Side-chain changes in a minibinder against an acetyltransferase

The site on this acetyltransferase poses a problem of covering nonpolar surface while accommodating the polar groups around it. A helical stretch rich in isoleucine and phenylalanine lies beside loops and strands that present more aromatic rings, along with backbone groups able to form hydrogen bonds. Lysines and a glutamate add charge.

The target sequence is: MFNKIIQKIFTKFTTFKANPYHPLVWINGNPKIGKNVVIAGFSEINANHVNVTIGDNCDIASFVSINAADSHKKCLGLSDEIERKDITIGDHVFIGSHCVVKGGANIGNYCVIGAGTIVEGVDIPEYSLVIGNPMIIKKGYYRK

The starting binder, with 63 residues and three helices, is: SDEDEELARYYAREAAEEGKSPEERRALLSQFRLYYAYYSYNRFTRRQRALMEAFLEALEELI

This is the structural model for those sequences.
Amino acid sequence: MFNKIIQKIFTKFTTFKANPYHPLVWINGNPKIGKNVVIAGFSEINANHVNVTIGDNCDIASFVSINAADSHKKCLGLSDEIERKDITIGDHVFIGSHCVVKGGANIGNYCVIGAGTIVEGVDIPEYSLVIGNPMIIKKGYYRK
Amino acid sequence: SDEDEELARYYAREAAEEGKSPEERRALLSQFRLYYAYYSYNRFTRRQRALMEAFLEALEELI
């Protein structure tokens, strides 16, 4: 209801970046996001110092984390640096609520990521259904 | 700082003008408090938190 003024104030006083999707969407870095993309509230994209791309006509539900960074080795003292791997999401991809998309993921066109899925940093062929944790890839599920 | 307080008050007046009734102004304040709580201090510096808290306090006084 007050989306413009809320985003203006948070952008003025904090590191929040205004976005066209929802005031409760948090975007770090400069991901490349295509046309006709819906991102619901409570979702985040972490793309600092790494390439994250989202194609056209994607629908990203609520509570989704698209996170190209992994700091667990730094936390454990096994590395001095945060690990960052590119994420590529194609066109016409649906990502259900409560999904995590890990760095290194390459999601092909016309994929559906079922709610609550942890998407690993691997290549996922187009027209796939991906579900669960650990994830299961049903290749060609949506191919006509 | 005094400059930060004045900045917070300035923008609180601008934000309050978006509410056309006392009920809209109260809803506006509630939404700002929700977003502030959700984005938490993990994403903000101490100065940014102080600015947001001064803004929220000033907005509450105007409503």
């Amino acid at each position: 209801m007050f989306n413009k003024i809320i985003q203006k104030i948070f952008t003025k006083f904090t590191t929040f970046k205004a976005n066209p999707y929802h005031p409760l969407v948090w975007i770090n870095g400069n991901p490349k996001i295509g046309k006709n993309v819906v991102i619901a509230g409570f979702s985040e994209i972490n793309a600092n110092h790494v390439n994250v791309t989202i194609g056209d006509n994607c629908d990203i539900a609520s509570f989704v984390s698209i996170n190209a960074a992994d700091s667990h080795k730094k936390c454990l003292g096994l590395s001095d640096e945060i690990e960052r791997k590119d994420i590529t999401i194609g066109d016409h991809v649906f990502i259900g609520s409560h999904c995590v998309v890990k760095g290194g993921a390459n999601i092909g066109n016309y994929c559906v990521i079922g709610a609550g899925t942890i998407v690993e940093g691997v290549d996922i062929p187009e027209y796939s259904l991906v579900i669960g944790n650990p994830m299961i890839i049903k290749k060609g599920y949506y191919r006509k | 700082s005094d400059e930060d307080e004045e900045l917070a008050r300035y923008y609180a007046r601008e934000a309050a003008e978006e509410g056309k009734s006392p009920e809209e102004r109260r809803a506006l304040l509630s939404q700002f408090r929700l977003y502030y709580a959700y984005y938490s201090y993990n994403r903000f510096t101490r100065r940014q938190r102080a600015l947001m808290e001064a803004f929220l306090e000033a907005l509450e006084e105007l409503i």

All structures and outcomes here come from computation, and none from measurement. Each candidate makes a change to the template, meaning the best design so far, and is judged against it.

What happens with Y36L, in the binder's second helix? The change is predicted to destabilize the complex greatly. Y36 rests against the target's F10, whereas the leucine candidate cannot be placed reliably on the target. The ring may provide support that leucine cannot, though there are no dependable new contacts to confirm this.

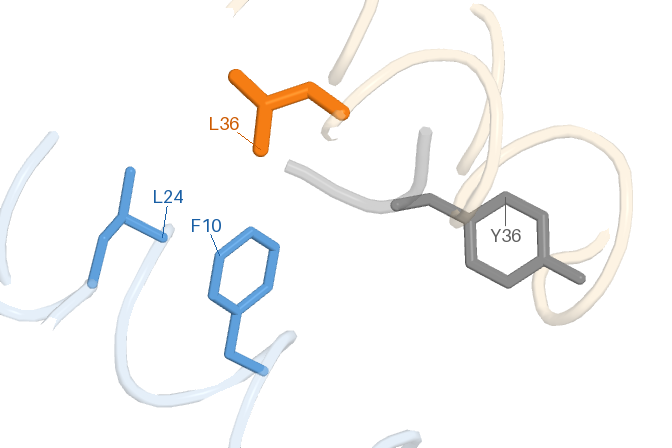
Y36L is shown with target F10 and L24, with the old side chain in gray, the new one in orange and target residues in blue. Dashes in these pictures mark polar contacts in a single prediction; the description keeps to bonds found in a majority of the models.

How does F44L, in the loop between the binder's second and third helices, fare? It is predicted to destabilize the complex. F44 touches target F10, T14 and W26, linking the helical part of the site to a strand. With leucine the binding geometry is uncertain, perhaps because a smaller, nonaromatic group spans that space poorly.

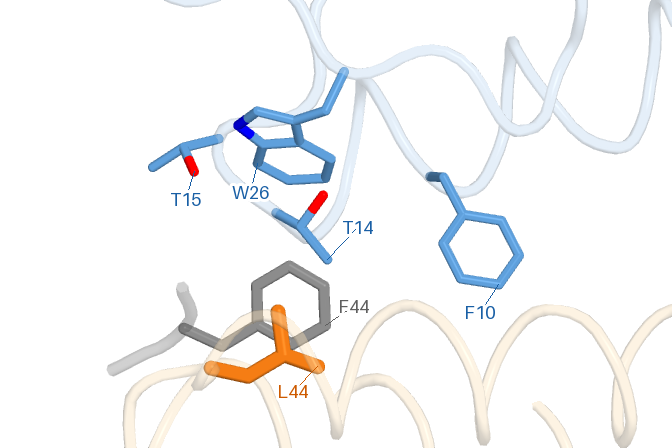
F44L is shown with target F10, T14, T15 and W26.

What does F55I do in the binder's third helix? Strong destabilization is predicted. F55 lies against target I9 and F13, and no trustworthy arrangement emerges for its replacement. Since isoleucine is also hydrophobic, size or shape probably matters here.

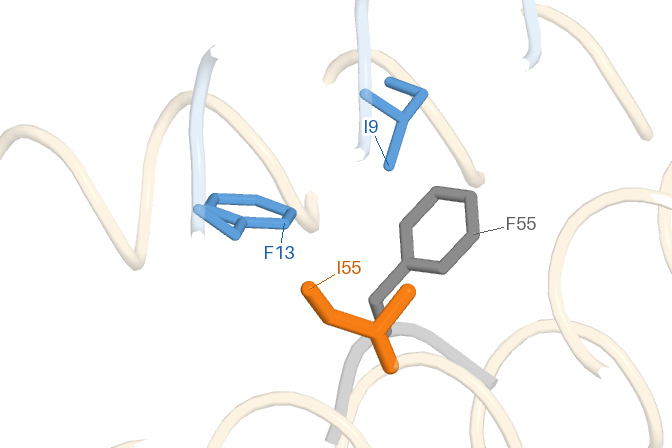
F55I is shown with target I9 and F13, with the candidate laid onto the template's pose.

And F32I, in the second helix? This change is predicted to stabilize the complex greatly, and the candidate becomes the template. F32 touches target I6, I9 and F10, while I32 keeps only I6. Elsewhere, binder E14 gains close contact with target K8, and binder L28 with target I6. The smaller side chain may let its neighbors settle closer, so a residue's own contacts can be a poor guide to its value.

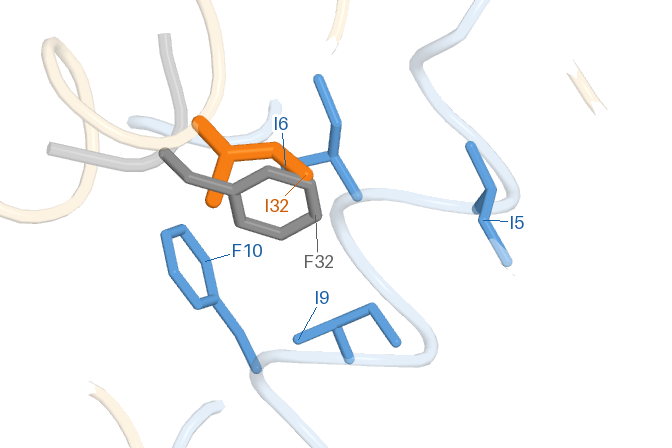
F32I is shown with target I5, I6, I9 and F10.

What follows from Y39L, farther along the same helix? The complex is predicted to be much less stable. In the template, Y39 nestles among target F10, F16, P23, L24 and W26 and hydrogen-bonds to the backbone of P23, L24 and V25. Leucine retains F10, L24 and W26 but has no hydroxyl for those bonds. Binder I32 gains target F10, while binder E14 and Y38 lose packing with target K8 and L24, respectively. Tyrosine seems to suit this target loop by satisfying both its nonpolar side chains and its polar backbone.

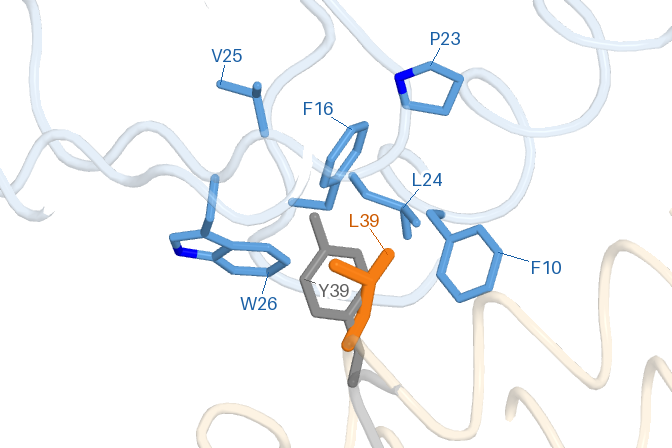
Y39L is shown with target F10, F16, P23, L24, V25 and W26.

How does the complex respond to Y35L, one helical turn earlier? It is predicted to be sharply destabilized. Y35 connects I6 and F10 on the target's helix with P23 and L24 on its loop. The leucine candidate has no reliable placement, so the idea that this span needs a broad ring is only an inference.

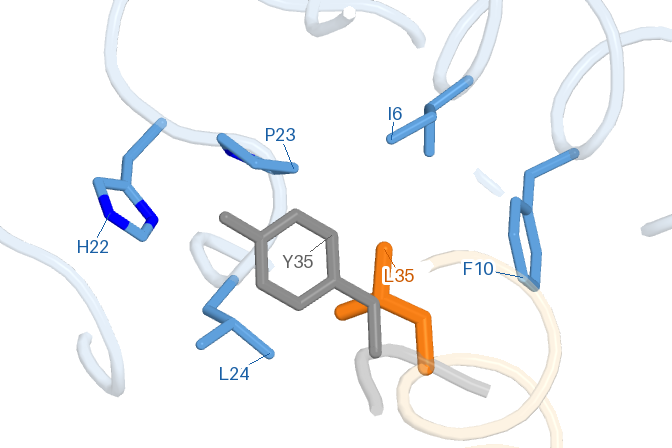
Y35L is shown with target I6, F10, H22, P23 and L24.

What is the effect of Q48T, in the third helix? A large loss of stability is predicted. Both side chains touch target T14, so the local contact does not explain it. Binder I32 shifts from target I6 to F10, and binder N42 gains target W26. Meanwhile binder E14 loses packing with target K8, and binder Y39 loses its bond to the backbone of target L24. Threonine, branched near the backbone and less suited to helices, may disturb the wider fit.

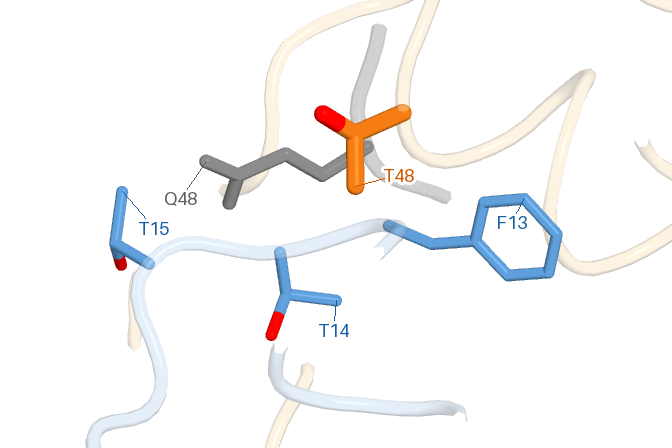
Q48T is shown with target F13, T14 and T15.

Where does Q31V, in the second helix, lead? It is predicted to destabilize the complex severely. Q31 leans on target I6, while the valine candidate's position remains unresolved. Although valine looks like a natural partner for isoleucine, glutamine's longer reach or greater ease in a helix may count for more.

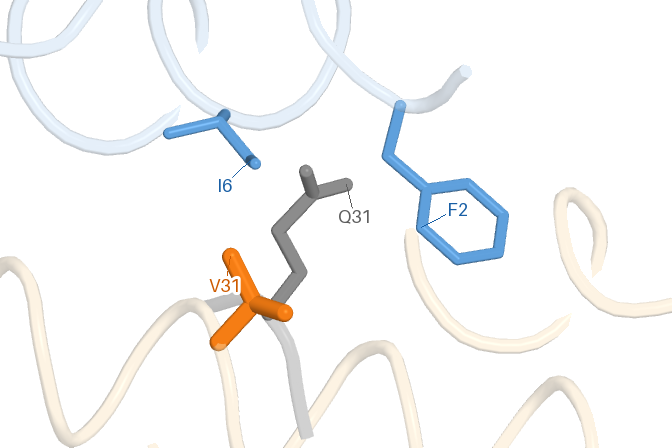
Q31V is shown with target F2 and I6.

What about L51F, in the third helix? The prediction is a far less stable complex. L51 meets target F13, and phenylalanine could in principle pair with that ring, but no dependable bound structure results. The bulkier, more rigid side chain may not fit the available space.

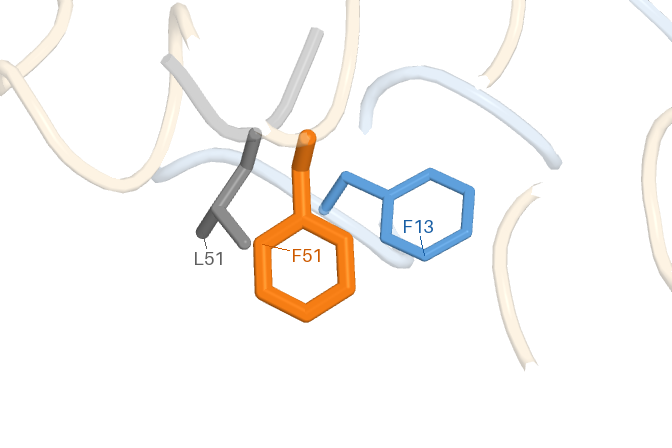
L51F is shown with target F13.

What does Q48E bring to the third helix? It is predicted to stabilize the complex, and the template now carries F32I/Q48E. Glutamate keeps the contact with target T14 and adds a hydrogen bond to the backbone of T15. A carboxylate with glutamine's reach is well suited to accepting a bond from a backbone NH, which plausibly explains the gain. This comes even though binder L28 loses target I6, binder Y36 draws away from target F10, and binder Y39 loses its bond to target L24.

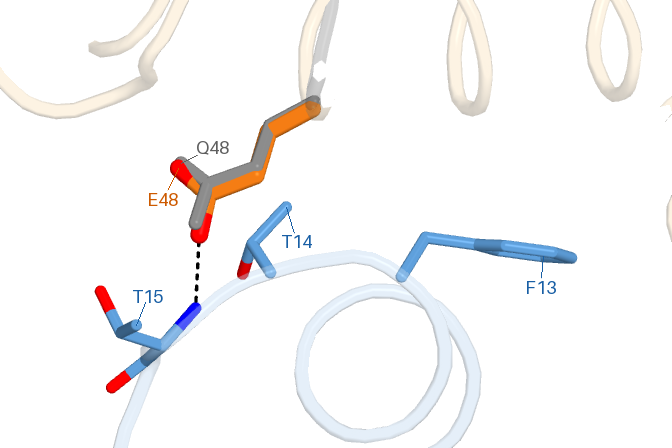
Q48E is shown with target F13, T14 and T15.

How does E48Y, at the same position, compare? It is predicted to destabilize the complex heavily. E48 touches target T14 and bonds to the T15 backbone, whereas the tyrosine candidate cannot be positioned with confidence. Together with the threonine result, this suggests a preference for a slender polar side chain of glutamate's length.

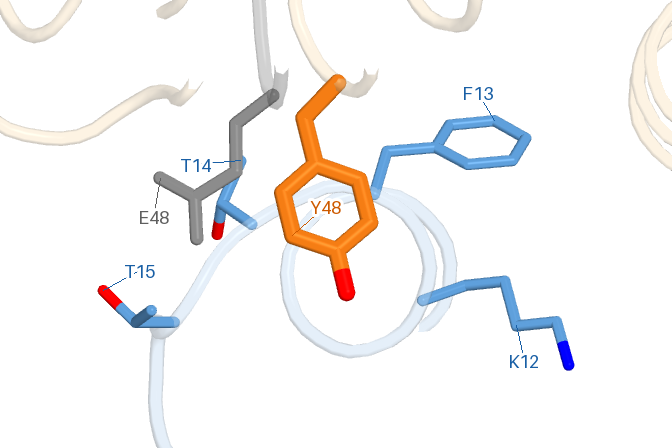
E48Y is shown with target K12, F13, T14 and T15.

What happens when F55Y adds a hydroxyl in the third helix? Predicted stability falls steeply. Tyrosine keeps phenylalanine's contacts with target I9 and F13, and binder A27 and L28 even gain target F2 and I5, respectively. The contacts therefore do not account for the result. One possibility is the cost of placing a hydroxyl in nonpolar surroundings without a bonding partner.

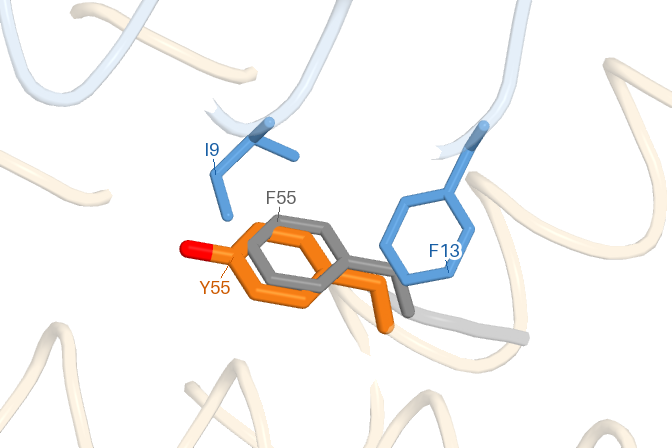
F55Y is shown with target I9 and F13.

What comes of Y38W, in the second helix? The change is predicted to destabilize the complex strongly. Y38 touches target L24 and F42, while tryptophan keeps F42 and trades L24 for target F63. Elsewhere, binder L28 gains target I6, and binder I32 and Y36 gain target F10. The larger ring may fit this spot poorly in spite of those additions.

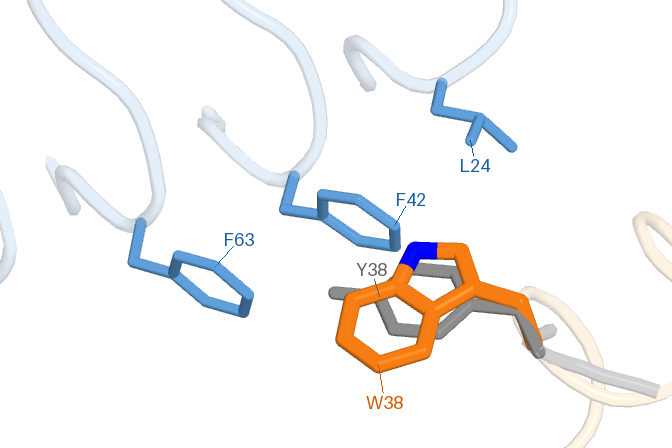
Y38W is shown with target L24, F42 and F63.

And Y38L, at that same position? Here the complex is predicted to lose a great deal of stability. Leucine holds on to target L24 but gives up F42, with the same gains elsewhere as tryptophan. Each replacement loses a different partner, which suggests that tyrosine's value lies in touching L24 and F42 together.

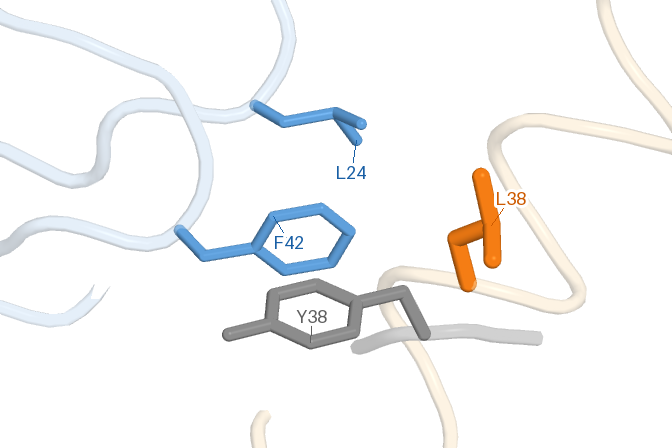
Y38L is shown with target L24 and F42.

How does Y35L behave in the second helix now that the template includes E48? It is predicted to destabilize the complex, though by a smaller margin than against the earlier template. Y35 here touches target I6, F10, H22, P23 and L24, and leucine loses I6 and H22. Binder Y39 also loses target F10, although binder I32 and Y36 gain it and binder L28 gains target I6. The reduced coverage supports the idea that the ring's breadth matters.

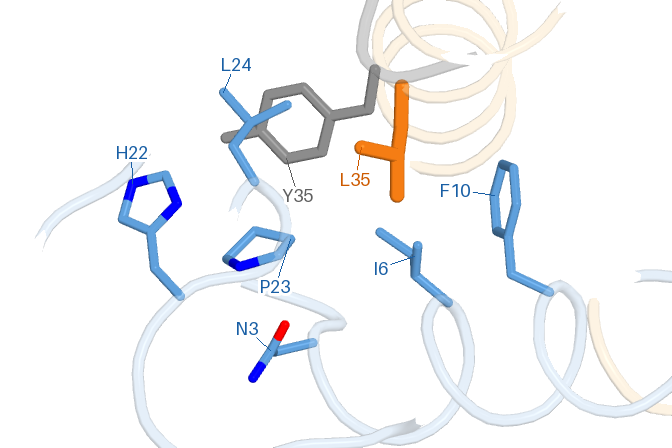
Y35L is shown with target N3, I6, F10, H22, P23 and L24.

What does L28Y do, earlier in the second helix? A large destabilization is predicted. Leucine and tyrosine both touch target F2, so the contacts offer no explanation. The added bulk or the polar hydroxyl may be a burden with no new interaction to repay it.

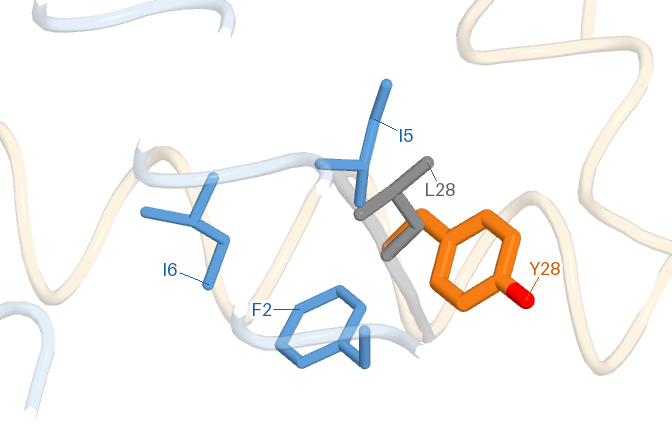
L28Y is shown with target F2, I5 and I6.

How does Y36E, in the same helix, turn out? It is predicted to leave the complex far less stable. Y36 only grazes target F10 in this template, yet the glutamate candidate has no credible bound arrangement. Since leucine also fares badly here, the tyrosine may support the binder's own fold or position neighboring side chains.

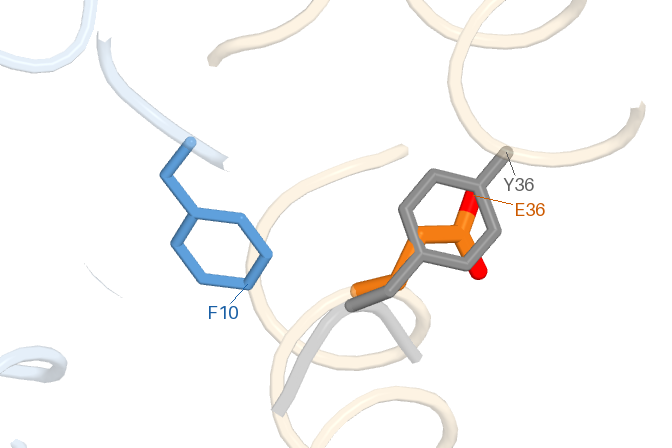
Y36E is shown with target F10.

What results when Y38R places an arginine in the second helix? The change is predicted to destabilize the complex greatly. Tyrosine lies against target L24 and F42, while the arginine candidate's placement is too uncertain to interpret. A flexible, charged side chain is probably a poor substitute for a ring that fits both nonpolar partners.

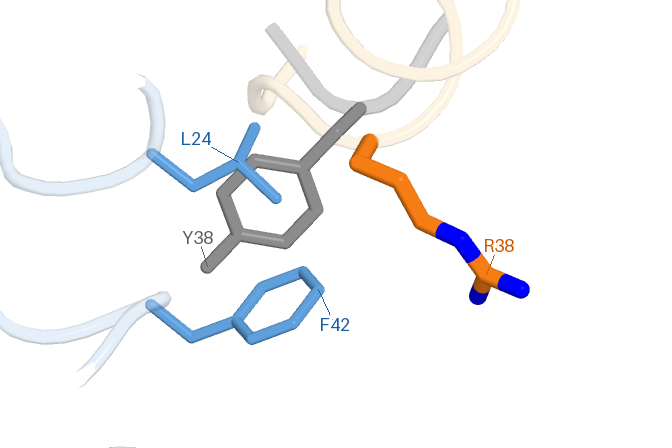
Y38R is shown with target L24 and F42.

What is the outcome of Y35A, also in the second helix? A much less stable complex is predicted. Alanine still touches target F10 and L24 but loses tyrosine's contacts with I6, H22 and P23. Binder Y36 gains target F10 as binder Y39 loses it. A methyl group apparently fills even less of this broad space than leucine does.

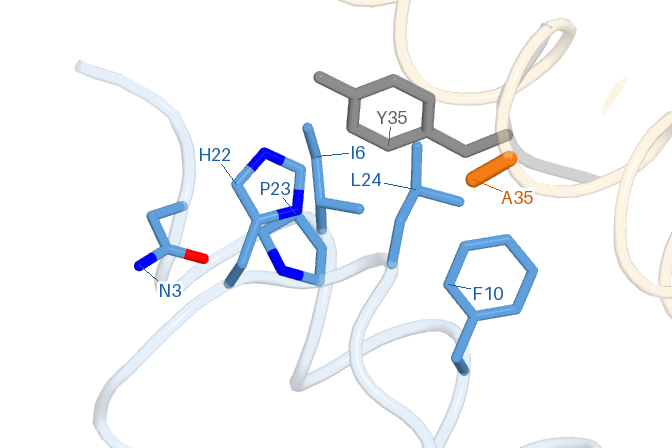
Y35A is shown with target N3, I6, F10, H22, P23 and L24.

The best design overall carries F32I/Q48E. Together these changes are predicted to stabilize the complex greatly relative to the start, and the interface is modelled with confidence.

Its sequence is: SDEDEELARYYAREAAEEGKSPEERRALLSQIRLYYAYYSYNRFTRRERALMEAFLEALEELI

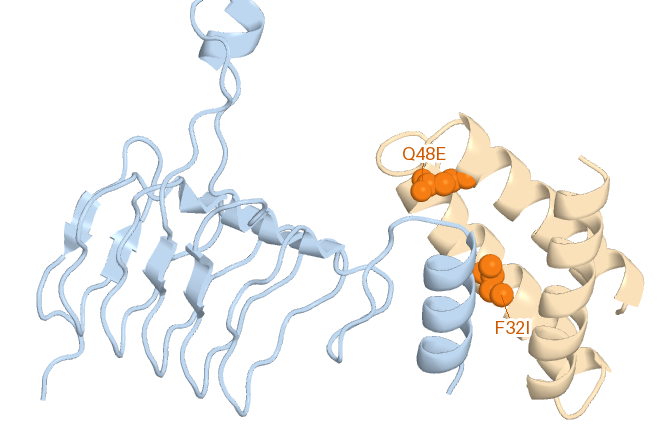
The whole final complex is shown with the target in pale blue, the binder in pale orange and the side chains changed by F32I/Q48E as orange spheres.

The predictions favor a binder with closely fitted aromatic side chains at the heart of the interface. Binder Y35 spans the target's helix and loop, Y38 touches target L24 and F42, and Y39 combines nonpolar contact with hydrogen bonds to the target backbone at P23 and V25. Binder F44 links target F10, T14 and W26, and tyrosine is preferred at binder position 36 despite little direct contact. Along the target's helix, the favored binder residues are leucine at 28 and 51, glutamine at 31, isoleucine over phenylalanine at 32, and phenylalanine at 55. Glutamate is favored at 48, where it reaches the backbone of target T15.

The modelled interface also includes nonpolar contacts from binder Y11 and M52, and salt bridges from binder E14 to target K8 and from binder R43 to target E44, though no candidate tests these positions. The predictions argue against replacing the rings at binder positions 35, 36, 38, 39, 44 and 55 with aliphatic groups, placing glutamate at 36 or arginine at 38, putting short branched residues at 31 or 48, and adding bulk at 28, 38, 48, 51 or 55.